The binder covers a face of β-strands and its bordering loops on the histidine kinase domain of CitA, a sensor kinase from Klebsiella pneumoniae. All structures and binding effects here are predictions from computer-modelled interfaces, not measurements.

Target sequence: AVQHEHRNLISTIAGLLFLKRYNQALELIQQQSESHQKVIDFIARNFQDNHLAGLLIGKYYRAKELGLELIFDPACFVDRLPTALSHNEWISIVGNLLDNAYNASLRQPQGSKQIECLINSDGQEVIIEIADQGCGIDEALRDRIFERGVTSSASKDHGIGLWLVRSYVEQAGGSIVVENNIPFGTIFTLYIPLTR

Starting nanobody sequence: QVQLQESGGGLVQPGGSLRLSCAASGFTVDSIKMNWVRQAPGEGREWVSSIGAGSDEAYYADSVKGRFTIARDNVKNTLYLLMDSLKSDDTAVYYCARRFPGEPDRRLPFGSWGQGTQVTVSS

Predicted structure:
């Protein structure tokens, strides 16, 4: 029911834009996104890179579509991204980590539907922490989750998402820590140095 | 600057009750998952309870389930731990924390823990 109403709304917005009724389209968007406006404002205020901000807004809405909730840590703040990685590589890192968290959360119906995201630059490095309360990682697989082709889901990328993340982090001279979350789930923490 | 300040600890007899408070500044306690953690003398830190962001969804360690209740008051920006039927094994310093598990002094841009409040249960 909610998904049908969402698609009808999108179709209405598209029609209004086609008819060049821009103010009416904006009003309708604002009505639907009133509960989301605080999150959008937070992202815009705290992430100065438009590509990263756009990704995060998109992933925020994607979580809602999946019945999940993306929660941004109040310490999120990024002025600049390391230049050792392109914008597309940064989008791939953050996007693949969030997709992994979403998939893990969907596979654990008893876990919380909340995924916590912290991305912060402290002037020496960018810290990315993504915590889910999903199914967790089998200890036997922990050292293998970054291998090409290792996946526990029917992913279109054939299990290459985390492999790409490790590849890009290594390219930038960074590191990855993987931990069990409590009471459920996994925490991925990345440290990526700011090199210019 | 994010700060957490615990209070409400004290000496209580077995079977008694206490309410711990954690006042937060620099963020709202409703915006992220919040935790209570305790550390008994000579022991490691033990997770006690969590409450989700913007949610009444709460989780408890088996050792306190049915006796402790986590809650928050968004008007006062305060996290609570309501402790009933206290036992001597509950004697510990209690901390509110924005993040657990992990080391409290990890390379995060903010403090994850308060200074703690002592709870002592003795006959």
């Amino acid at each position: 029911a909610v998904q049908h109403e969402h698609r009808n709304l999108i179709s209405t917005i598209a029609g209004l834009l086609f008819l060049k009724r821009y103010n009416q389209a904006l009003e309708l968007i604002q009505q639907q996104s009133e509960s989301h406006q605080k999150v959008i404002d937070f992202i815009a205020r705290n992430f100065q890179d438009n590509h990263l901000a756009g990704l995060l807004i998109g992933k925020y809405y994607r979580a809602k579509e999946l019945g999940l909730e993306l929660i941004f840590d109040p310490a999120c703040f990024v002025d600049r991204l390391p230049t050792a990685l392109s914008h597309n590589e940064w989008i791939s890192i953050v996007g693949n980590l969030l997709d992994n968290a979403y998939n893990a959360s969907l596979r654990q119906p008893q876990g919380s539907k909340q995924i916590e995201c912290l991305i912060n630059s402290d002037g020496q490095e960018v810290i990315i922490e993504i915590a889910d309360q999903g199914c967790g990682i089998d200890e036997a697989l922990r050292d293998r989750i970054f291998e090409r082709g290792v996946t526990s889901s029917a992913s279109k990328d054939h299990g290459i998402g985390l492999w790409l993340v490790r590849s890009y982090v290594e390219q930038a001279g960074g590191s990855i820590v993987v931990e069990n979350n409590i009471p459920f789930g996994t925490i991925f923490t990345l440290y990526i140095p700011l090199t210019r | 600057q994010v700060q957490l300040q615990e209070s409400g600890g004290g000496l209580v007899q077995p079977g008694g009750s206490l309410r711990l408070s954690c006042a937060a500044s620099g963020f709202t306690v409703d915006s992220i998952k919040m935790n209570w953690v305790r550390q008994a003398p000579g022991e490691g830190r033990e997770w006690v309870s969590s409450i989700g962001a913007g949610s009444d969804e709460a989780y408890y360690a088996d050792s306190v389930k049915g006796r402790f209740t986590i809650a928050r008051d968004n008007v006062k920006n305060t996290l609570y731990l309501l402790m009933d039927s206290l036992k001597s094994d509950d004697t510990a310093v209690y901390y509110c924390a924005r993040r657990f598990p992990g080391e409290p002094d990890r390379r995060l841009p903010f403090g994850s823990w308060g200074q703690g409040t002592q709870v002592t249960v003795s006959s």

Numbering is sequential along each chain, not by an antibody scheme, and residues are the binder's unless assigned to the target. Each mutant is compared with its parent, the best design so far.

## Mutant 1: CDR3

Which direction does affinity move with Pro101Arg?

Result: Nowhere; predicted affinity stays about level. Proline rests against target Asn181 and Ile182, whereas arginine forms salt bridges with target Glu129 and Glu179 and a hydrogen bond with target Thr189. Arg106 and Arg107 lose their bridges to target Glu179 and Glu125, respectively, which may cancel the benefit. The parent stays.

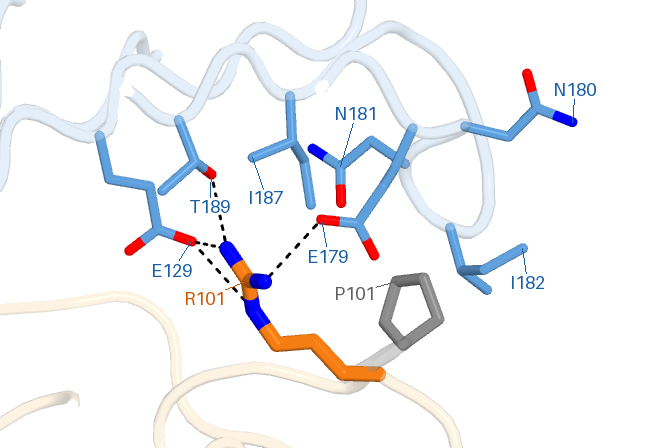
Pro101Arg near target Glu129, Glu179 and Thr189, with the old side chain gray, the new one orange and target residues blue. Dashes in these pictures mark polar contacts in a single prediction; the discussion ignores those that don't recur across predictions.

## Mutant 2: CDR3

Could Arg107Tyr weaken the interaction?

Result: Unlikely; it is predicted to stay similar. Arginine pairs with target Glu125 and lies against target Tyr191. Tyrosine instead contacts target Leu118 and hydrogen-bonds to target Glu129, apparently an even trade. It is not kept.

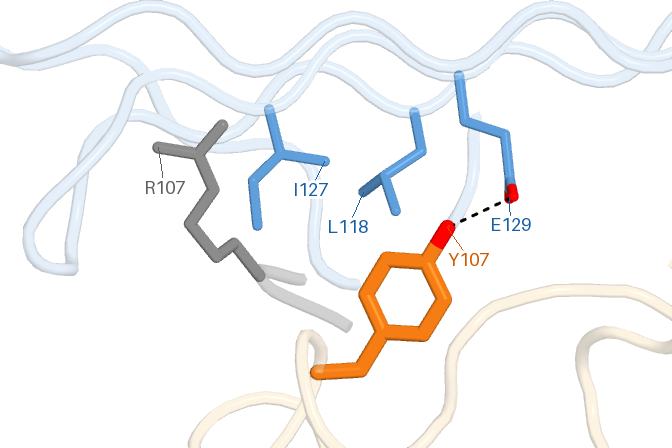
Arg107Tyr near target Leu118, Ile127 and Glu129, with the parent overlaid on the new pose.

## Mutant 3: CDR2

Does Glu57Leu make a better or a worse binder?

Result: Neither; modelled binding stays comparable. Glutamate only grazes target Ser112 and leucine finds no lasting partner, so this position probably contributes little. The parent stays.

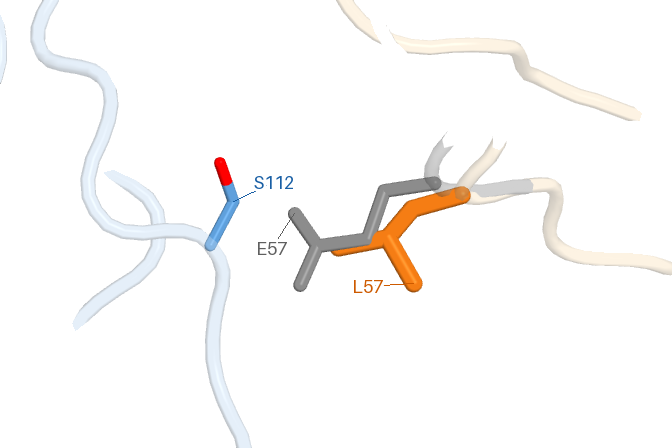
Glu57Leu, shown with target Ser112.

## Mutant 4: CDR3

What does Pro101Phe/Arg107Glu do to affinity?

Result: It leaves predicted affinity about the same. Phe101 lies against target Glu179 and Ile182, while Glu107 loses hold of the target. Arg106 takes over the contacts with target Glu125 and Tyr191, perhaps cushioning the charge reversal. Neither replacement is kept.

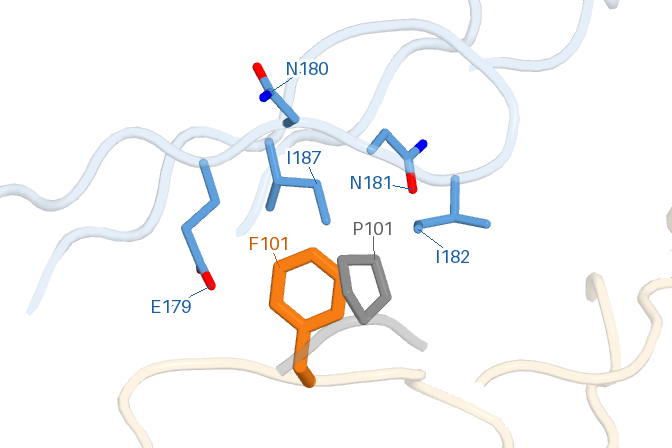
Pro101Phe near target Glu179, Asn181 and Ile182.

## Mutant 5: CDR2 and CDR3

Is Gly52Asn/Leu108Tyr a gain, a loss or neutral for binding?

Result: A predicted gain. Both old residues only skim the surface. Asn52 now hydrogen-bonds to target Ser112 and Gln133 and rests on target Gln114. Tyr108 meets target Leu118 and hydrogen-bonds to target Asp73 and Glu129; a ring bearing a hydroxyl plausibly suits this partly greasy, partly acidic patch. Arg106 loses its bridge to target Glu179. Neither replacement can be credited alone, and both enter the new parent.

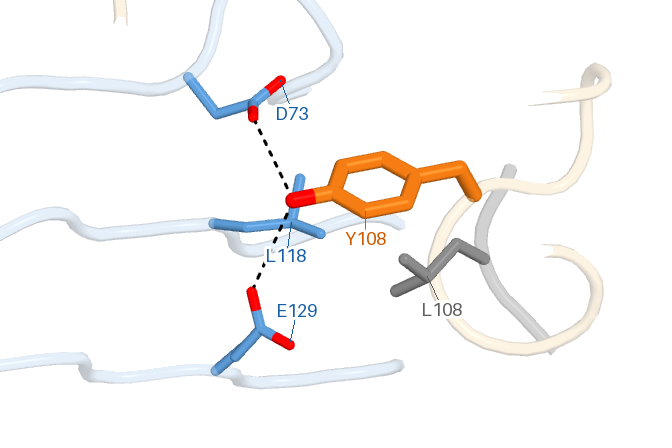
Leu108Tyr near target Asp73, Leu118 and Glu129.

## Mutant 6: CDR2

How does Asn52Leu alter the interaction?

Result: Its computed strength is essentially unaltered. Leucine touches target Ser112 but cannot make asparagine's side-chain hydrogen bonds. Those bonds therefore seem dispensable, which hints that Tyr108 mattered more in the previous mutant. Asn52 stays.

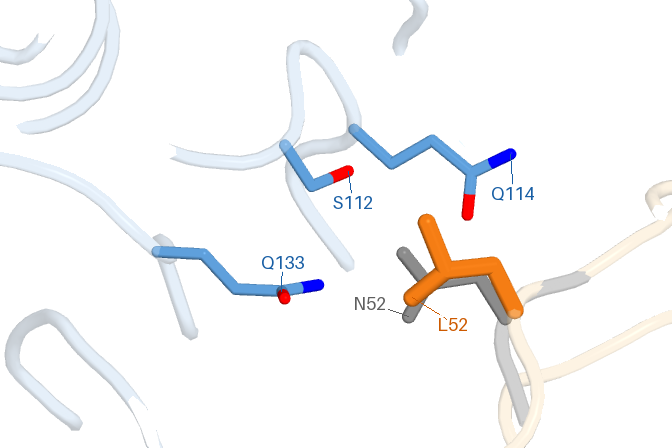
Asn52Leu near target Ser112, Gln114 and Gln133.

## Mutant 7: CDR1 and CDR3

Which way does affinity move with Ser31Phe/Arg106Leu?

Result: Downward, as modelled. Phe31 settles on target Pro74, which serine only brushed, but Phe27 loses that same contact. Leu106 gives up arginine's salt bridge to target Glu125 and its contact with target Tyr191. Either replacement could be responsible, and both are dropped.

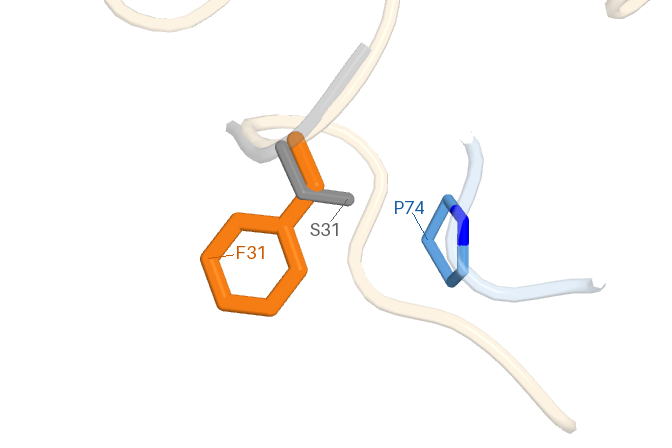
Ser31Phe beside target Pro74.

## Mutant 8: CDR3

Could Pro101Arg weaken the interaction in the present parent?

Result: Unlikely; it is predicted to strengthen it slightly. Arginine trades proline's contact with target Ile182 for bonds to target Glu129, Glu179 and Thr189. Unlike in mutant 1, Arg106 has no bridge to target Glu179 left to lose, which may explain the difference. Asp105 and Arg107 also gain hydrogen bonds to target Tyr191 and Ser175, respectively. This becomes the parent.

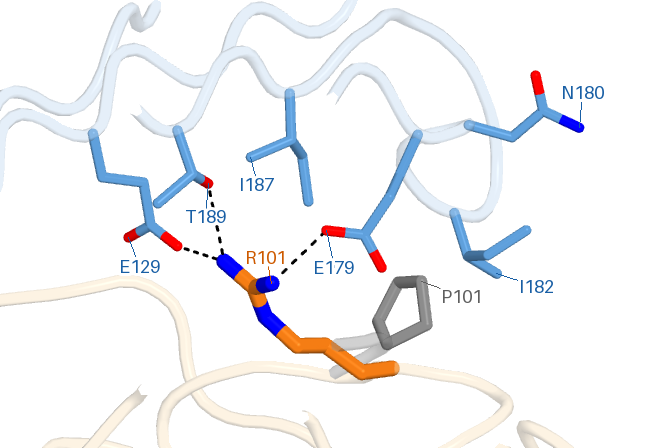
Pro101Arg near target Glu129, Glu179, Ile182 and Thr189.

## Mutant 9: CDR3

Does Asp105Leu give a better or a worse binder?

Result: A slightly worse one, by prediction. Leucine cannot reproduce aspartate's hydrogen bond to target Tyr191 and makes only glancing contacts. Arg107 also lets go of target Glu125, Ser175 and Tyr191, so aspartate may help arrange this stretch of loop. Asp105 stays.

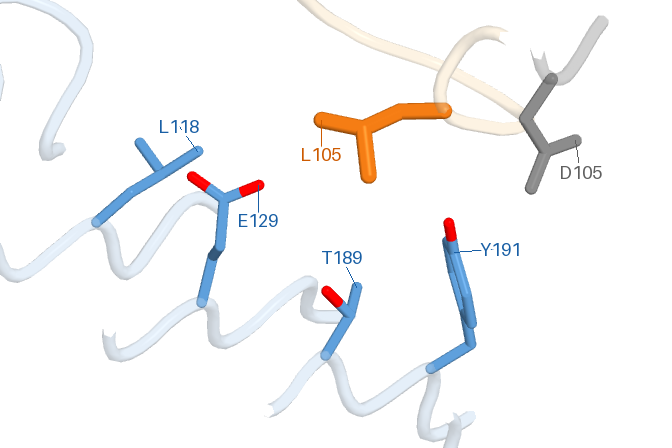
Asp105Leu near target Leu118, Glu129, Thr189 and Tyr191, with the parent overlaid on the new pose.

## Mutant 10: CDR1 and CDR3

What does Ile32Leu/Arg107Ser do to affinity?

Result: It reduces predicted affinity. Leu32 keeps isoleucine's contact with target Pro74 and adds target Asp73 and Glu116, but the short Ser107 loses target Glu125, Ser175 and Tyr191. Asp105 and Tyr108 also lose hydrogen bonds. Since position 107 tolerated earlier replacements, serine alone cannot be blamed. Both are dropped.

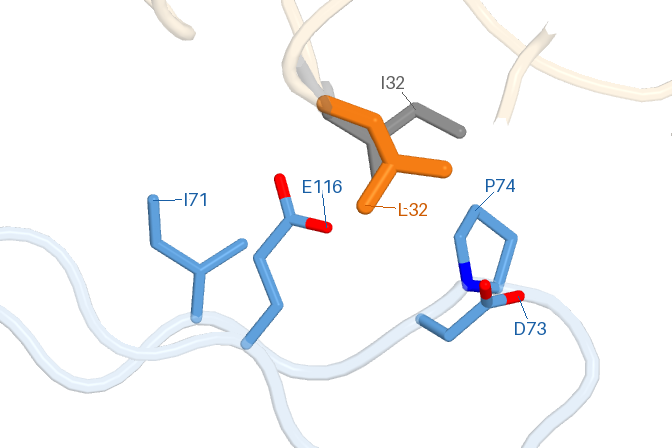
Ile32Leu near target Ile71, Asp73, Pro74 and Glu116.

## Mutant 11: CDR2

Is Ala53Ser a gain, a loss or neutral?

Result: Neutral for computed binding. Serine keeps alanine's contact with target Ile71 and its backbone hydrogen bond to target Gln114, and the hydroxyl adds no partner. Arg101 loses its polar contacts without evident cost, a warning against reading too much into individual bonds. Ala53 stays.

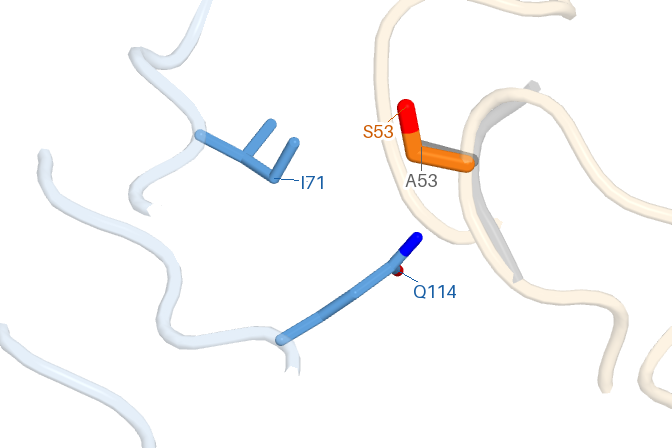
Ala53Ser near target Ile71 and Gln114.

## Mutant 12: CDR3

How does Arg107Leu/Pro109Val alter the interaction?

Result: The predicted interaction is diminished. Leu107 exchanges arginine's contacts for nonpolar ones with target Leu118 and Ile127, while Val109 loses proline's hold on target Ile127. Lost polar bonds or a less rigid loop could each contribute. Neither replacement is kept.

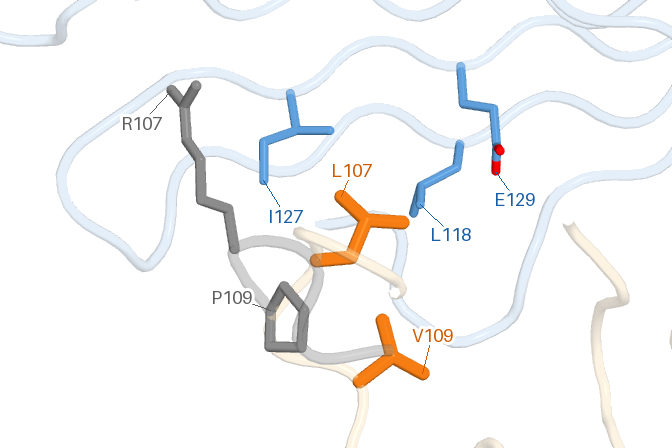
Arg107Leu/Pro109Val near target Leu118, Ile127 and Glu129, with the parent overlaid on the new pose.

## Mutant 13: CDR3

In which direction does Gly102Pro move affinity?

Result: Slightly upward, by prediction. Neither residue holds the target steadily, and Arg107 loses its bridge to target Glu125, so contacts do not explain this. Proline may stiffen the loop in a useful shape. It joins the parent.

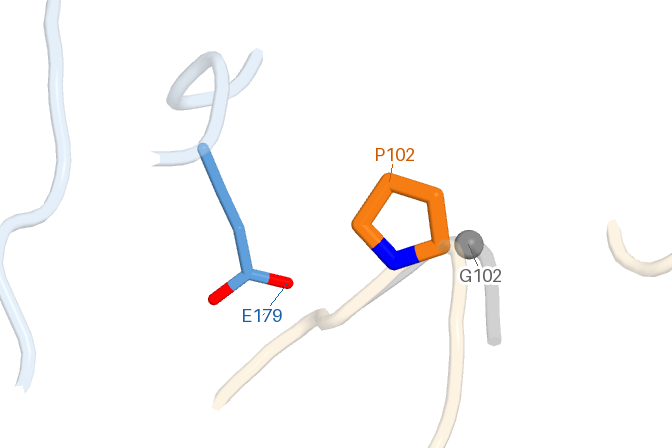
Gly102Pro, shown with target Glu179.

## Mutant 14: CDR2 and CDR3

Could Asn52Pro/Tyr108Asn weaken the interaction?

Result: Yes, it is expected to weaken it greatly. Pro52 loses the hydrogen bonds to target Ser112 and Gln133. Asn108 still hydrogen-bonds to target Glu129 but now leans on target Tyr191 instead. Because Leu52 shed the same bonds harmlessly, backbone strain from proline or loss of the tyrosine ring seems the likelier cause. Both are dropped.

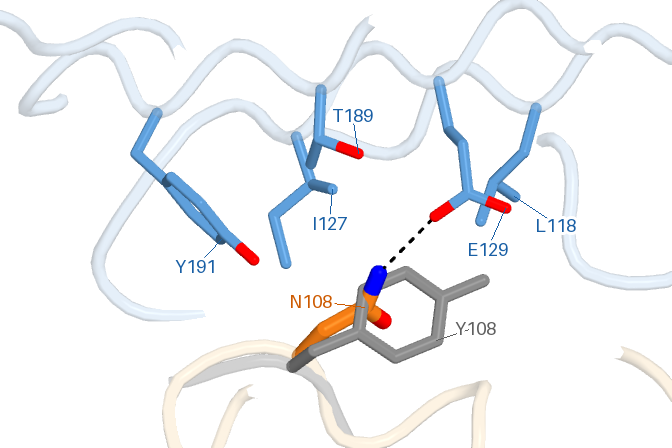
Tyr108Asn near target Leu118, Glu129 and Tyr191.

## Mutant 15: CDR1 and CDR3

Does Lys33His/Asp105Lys make a better or a worse binder?

Result: A worse one, as modelled. His33 adds hydrogen bonds to target Ser112, Gln114 and Glu116 but loses lysine's bond to the backbone of target Ile182. Lys105 swaps the bond to target Tyr191 for contact with target Val177. The new contacts apparently fail to compensate, though the two effects cannot be separated. The parent stays.

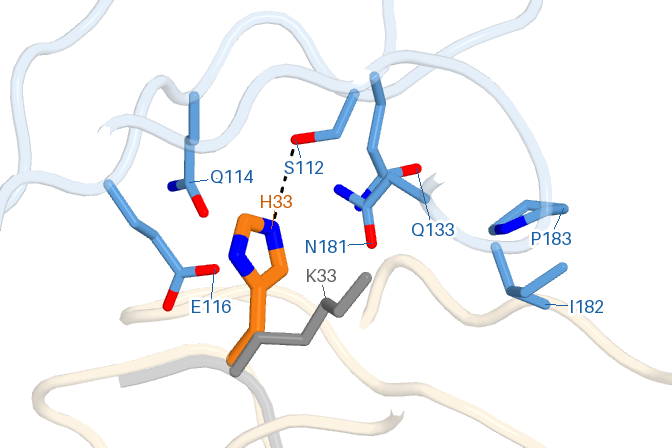
Lys33His near target Ser112, Gln114, Glu116 and Ile182.

## Mutant 16: CDR3

What does Pro109Met do to affinity?

Result: It reduces computed affinity. Proline sits on target Ile127, whereas flexible methionine reaches to target Asp122. Valine also lost this contact in mutant 12, suggesting that proline's compact ring seats the loop here. Pro109 stays.

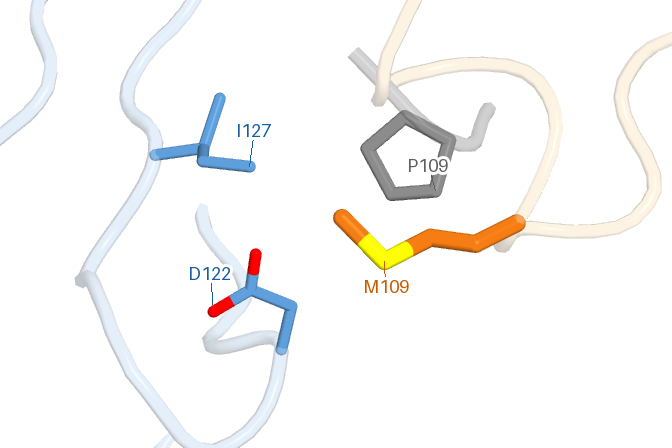
Pro109Met near target Asp122 and Ile127.

## Mutant 17: CDR1 and CDR3

Is Lys33Arg/Arg101His a gain, a loss or neutral?

Result: Neutral for predicted binding. Arg33 preserves lysine's hydrogen bonds to target Glu116 and Ile182. His101 replaces the salt bridges to target Glu129 and Glu179 with hydrogen bonds and close packing. Each seems an adequate stand-in, although opposing effects could cancel. Neither is kept.

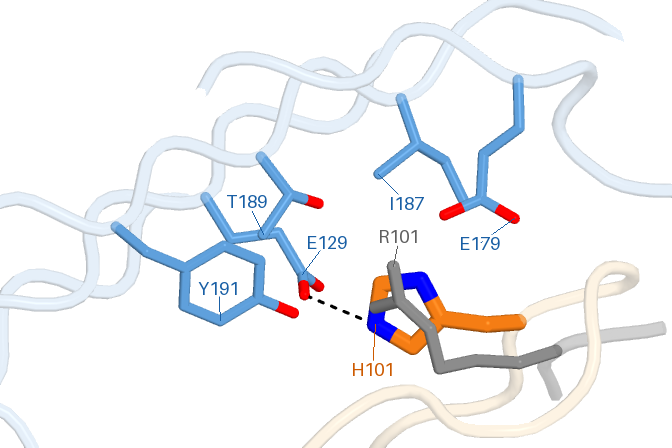
Arg101His near target Glu129, Glu179 and Thr189.

## Mutant 18: CDR1

How does Lys33Phe alter the interaction?

Result: The modelled interaction is diminished. The ring lies against target Glu116 and Gln133, but the hydrogen bonds to target Glu116 and Ile182 disappear. Together with the histidine and arginine mutants, this suggests a need for a long donor that reaches the backbone of target Ile182. Lys33 stays.

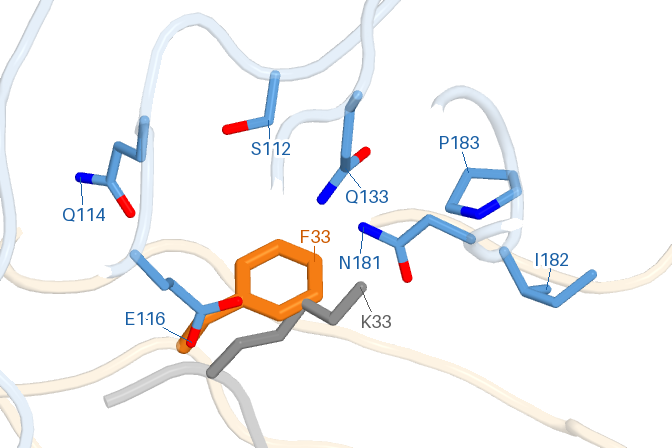
Lys33Phe near target Glu116, Gln133 and Ile182.

## Mutant 19: CDR3

Which way does affinity move with Phe110His?

Result: Downward, by prediction. Phenylalanine nestles among target Ala75, Leu118, Asn120 and Ile127, while histidine makes no lasting contact. The smaller, more polar ring probably suits this largely hydrophobic patch poorly. Phe110 stays.

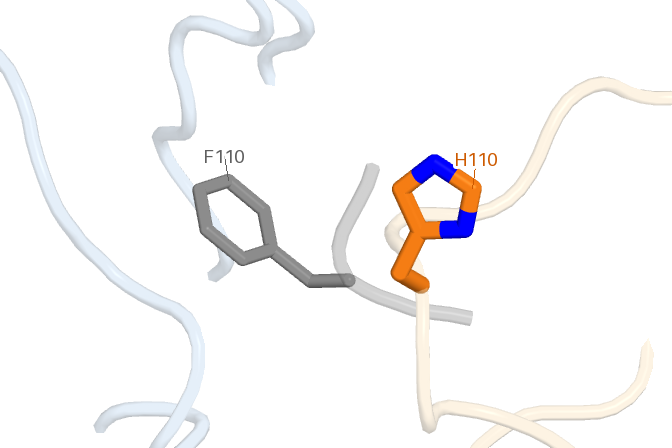
Phe110His, with the parent overlaid on the new pose and no target residue drawn.

## What the target wants

The best design carries Gly52Asn/Pro101Arg/Gly102Pro/Leu108Tyr. It is predicted to bind far better than the starting nanobody, and its interface is modelled with confidence.

Final sequence: QVQLQESGGGLVQPGGSLRLSCAASGFTVDSIKMNWVRQAPGEGREWVSSINAGSDEAYYADSVKGRFTIARDNVKNTLYLLMDSLKSDDTAVYYCARRFRPEPDRRYPFGSWGQGTQVTVSS

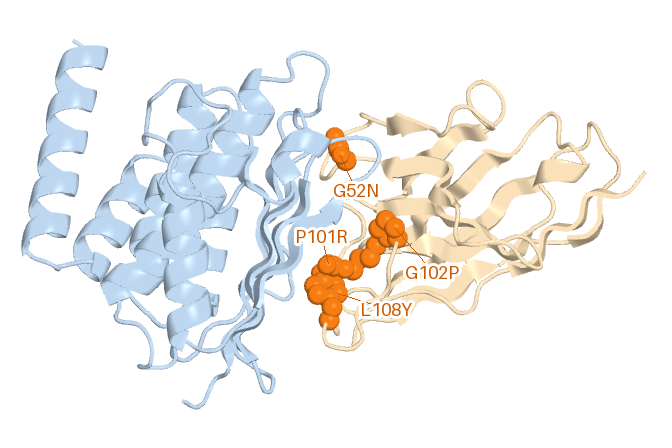
The final complex, with the target pale blue, the binder pale orange and side chains that differ from the start as orange spheres.

The predictions favor a CDR3 that meets target Asp73, Glu116, Glu129 and Glu179 with positive charges and hydrogen-bond donors, here Arg98, Arg99, Arg101 and Tyr108. They also favor a hydrophobic ring at 110, proline at 102 and 109, aspartate at 105 and a long donor at 33. Phe27 and Ile32 cover target Pro74, while Trp47, Tyr59 and Phe100 cover the target loop from Ile182 to Phe184, though none was tested alone.

Positions 52, 53 and 57 each tolerate a single replacement, while tolerance at 107 may depend on the surrounding sequence. The predictions argue against phenylalanine at 33, leucine at 105, methionine at 109, histidine at 110 and, above all, proline at 52 combined with asparagine at 108.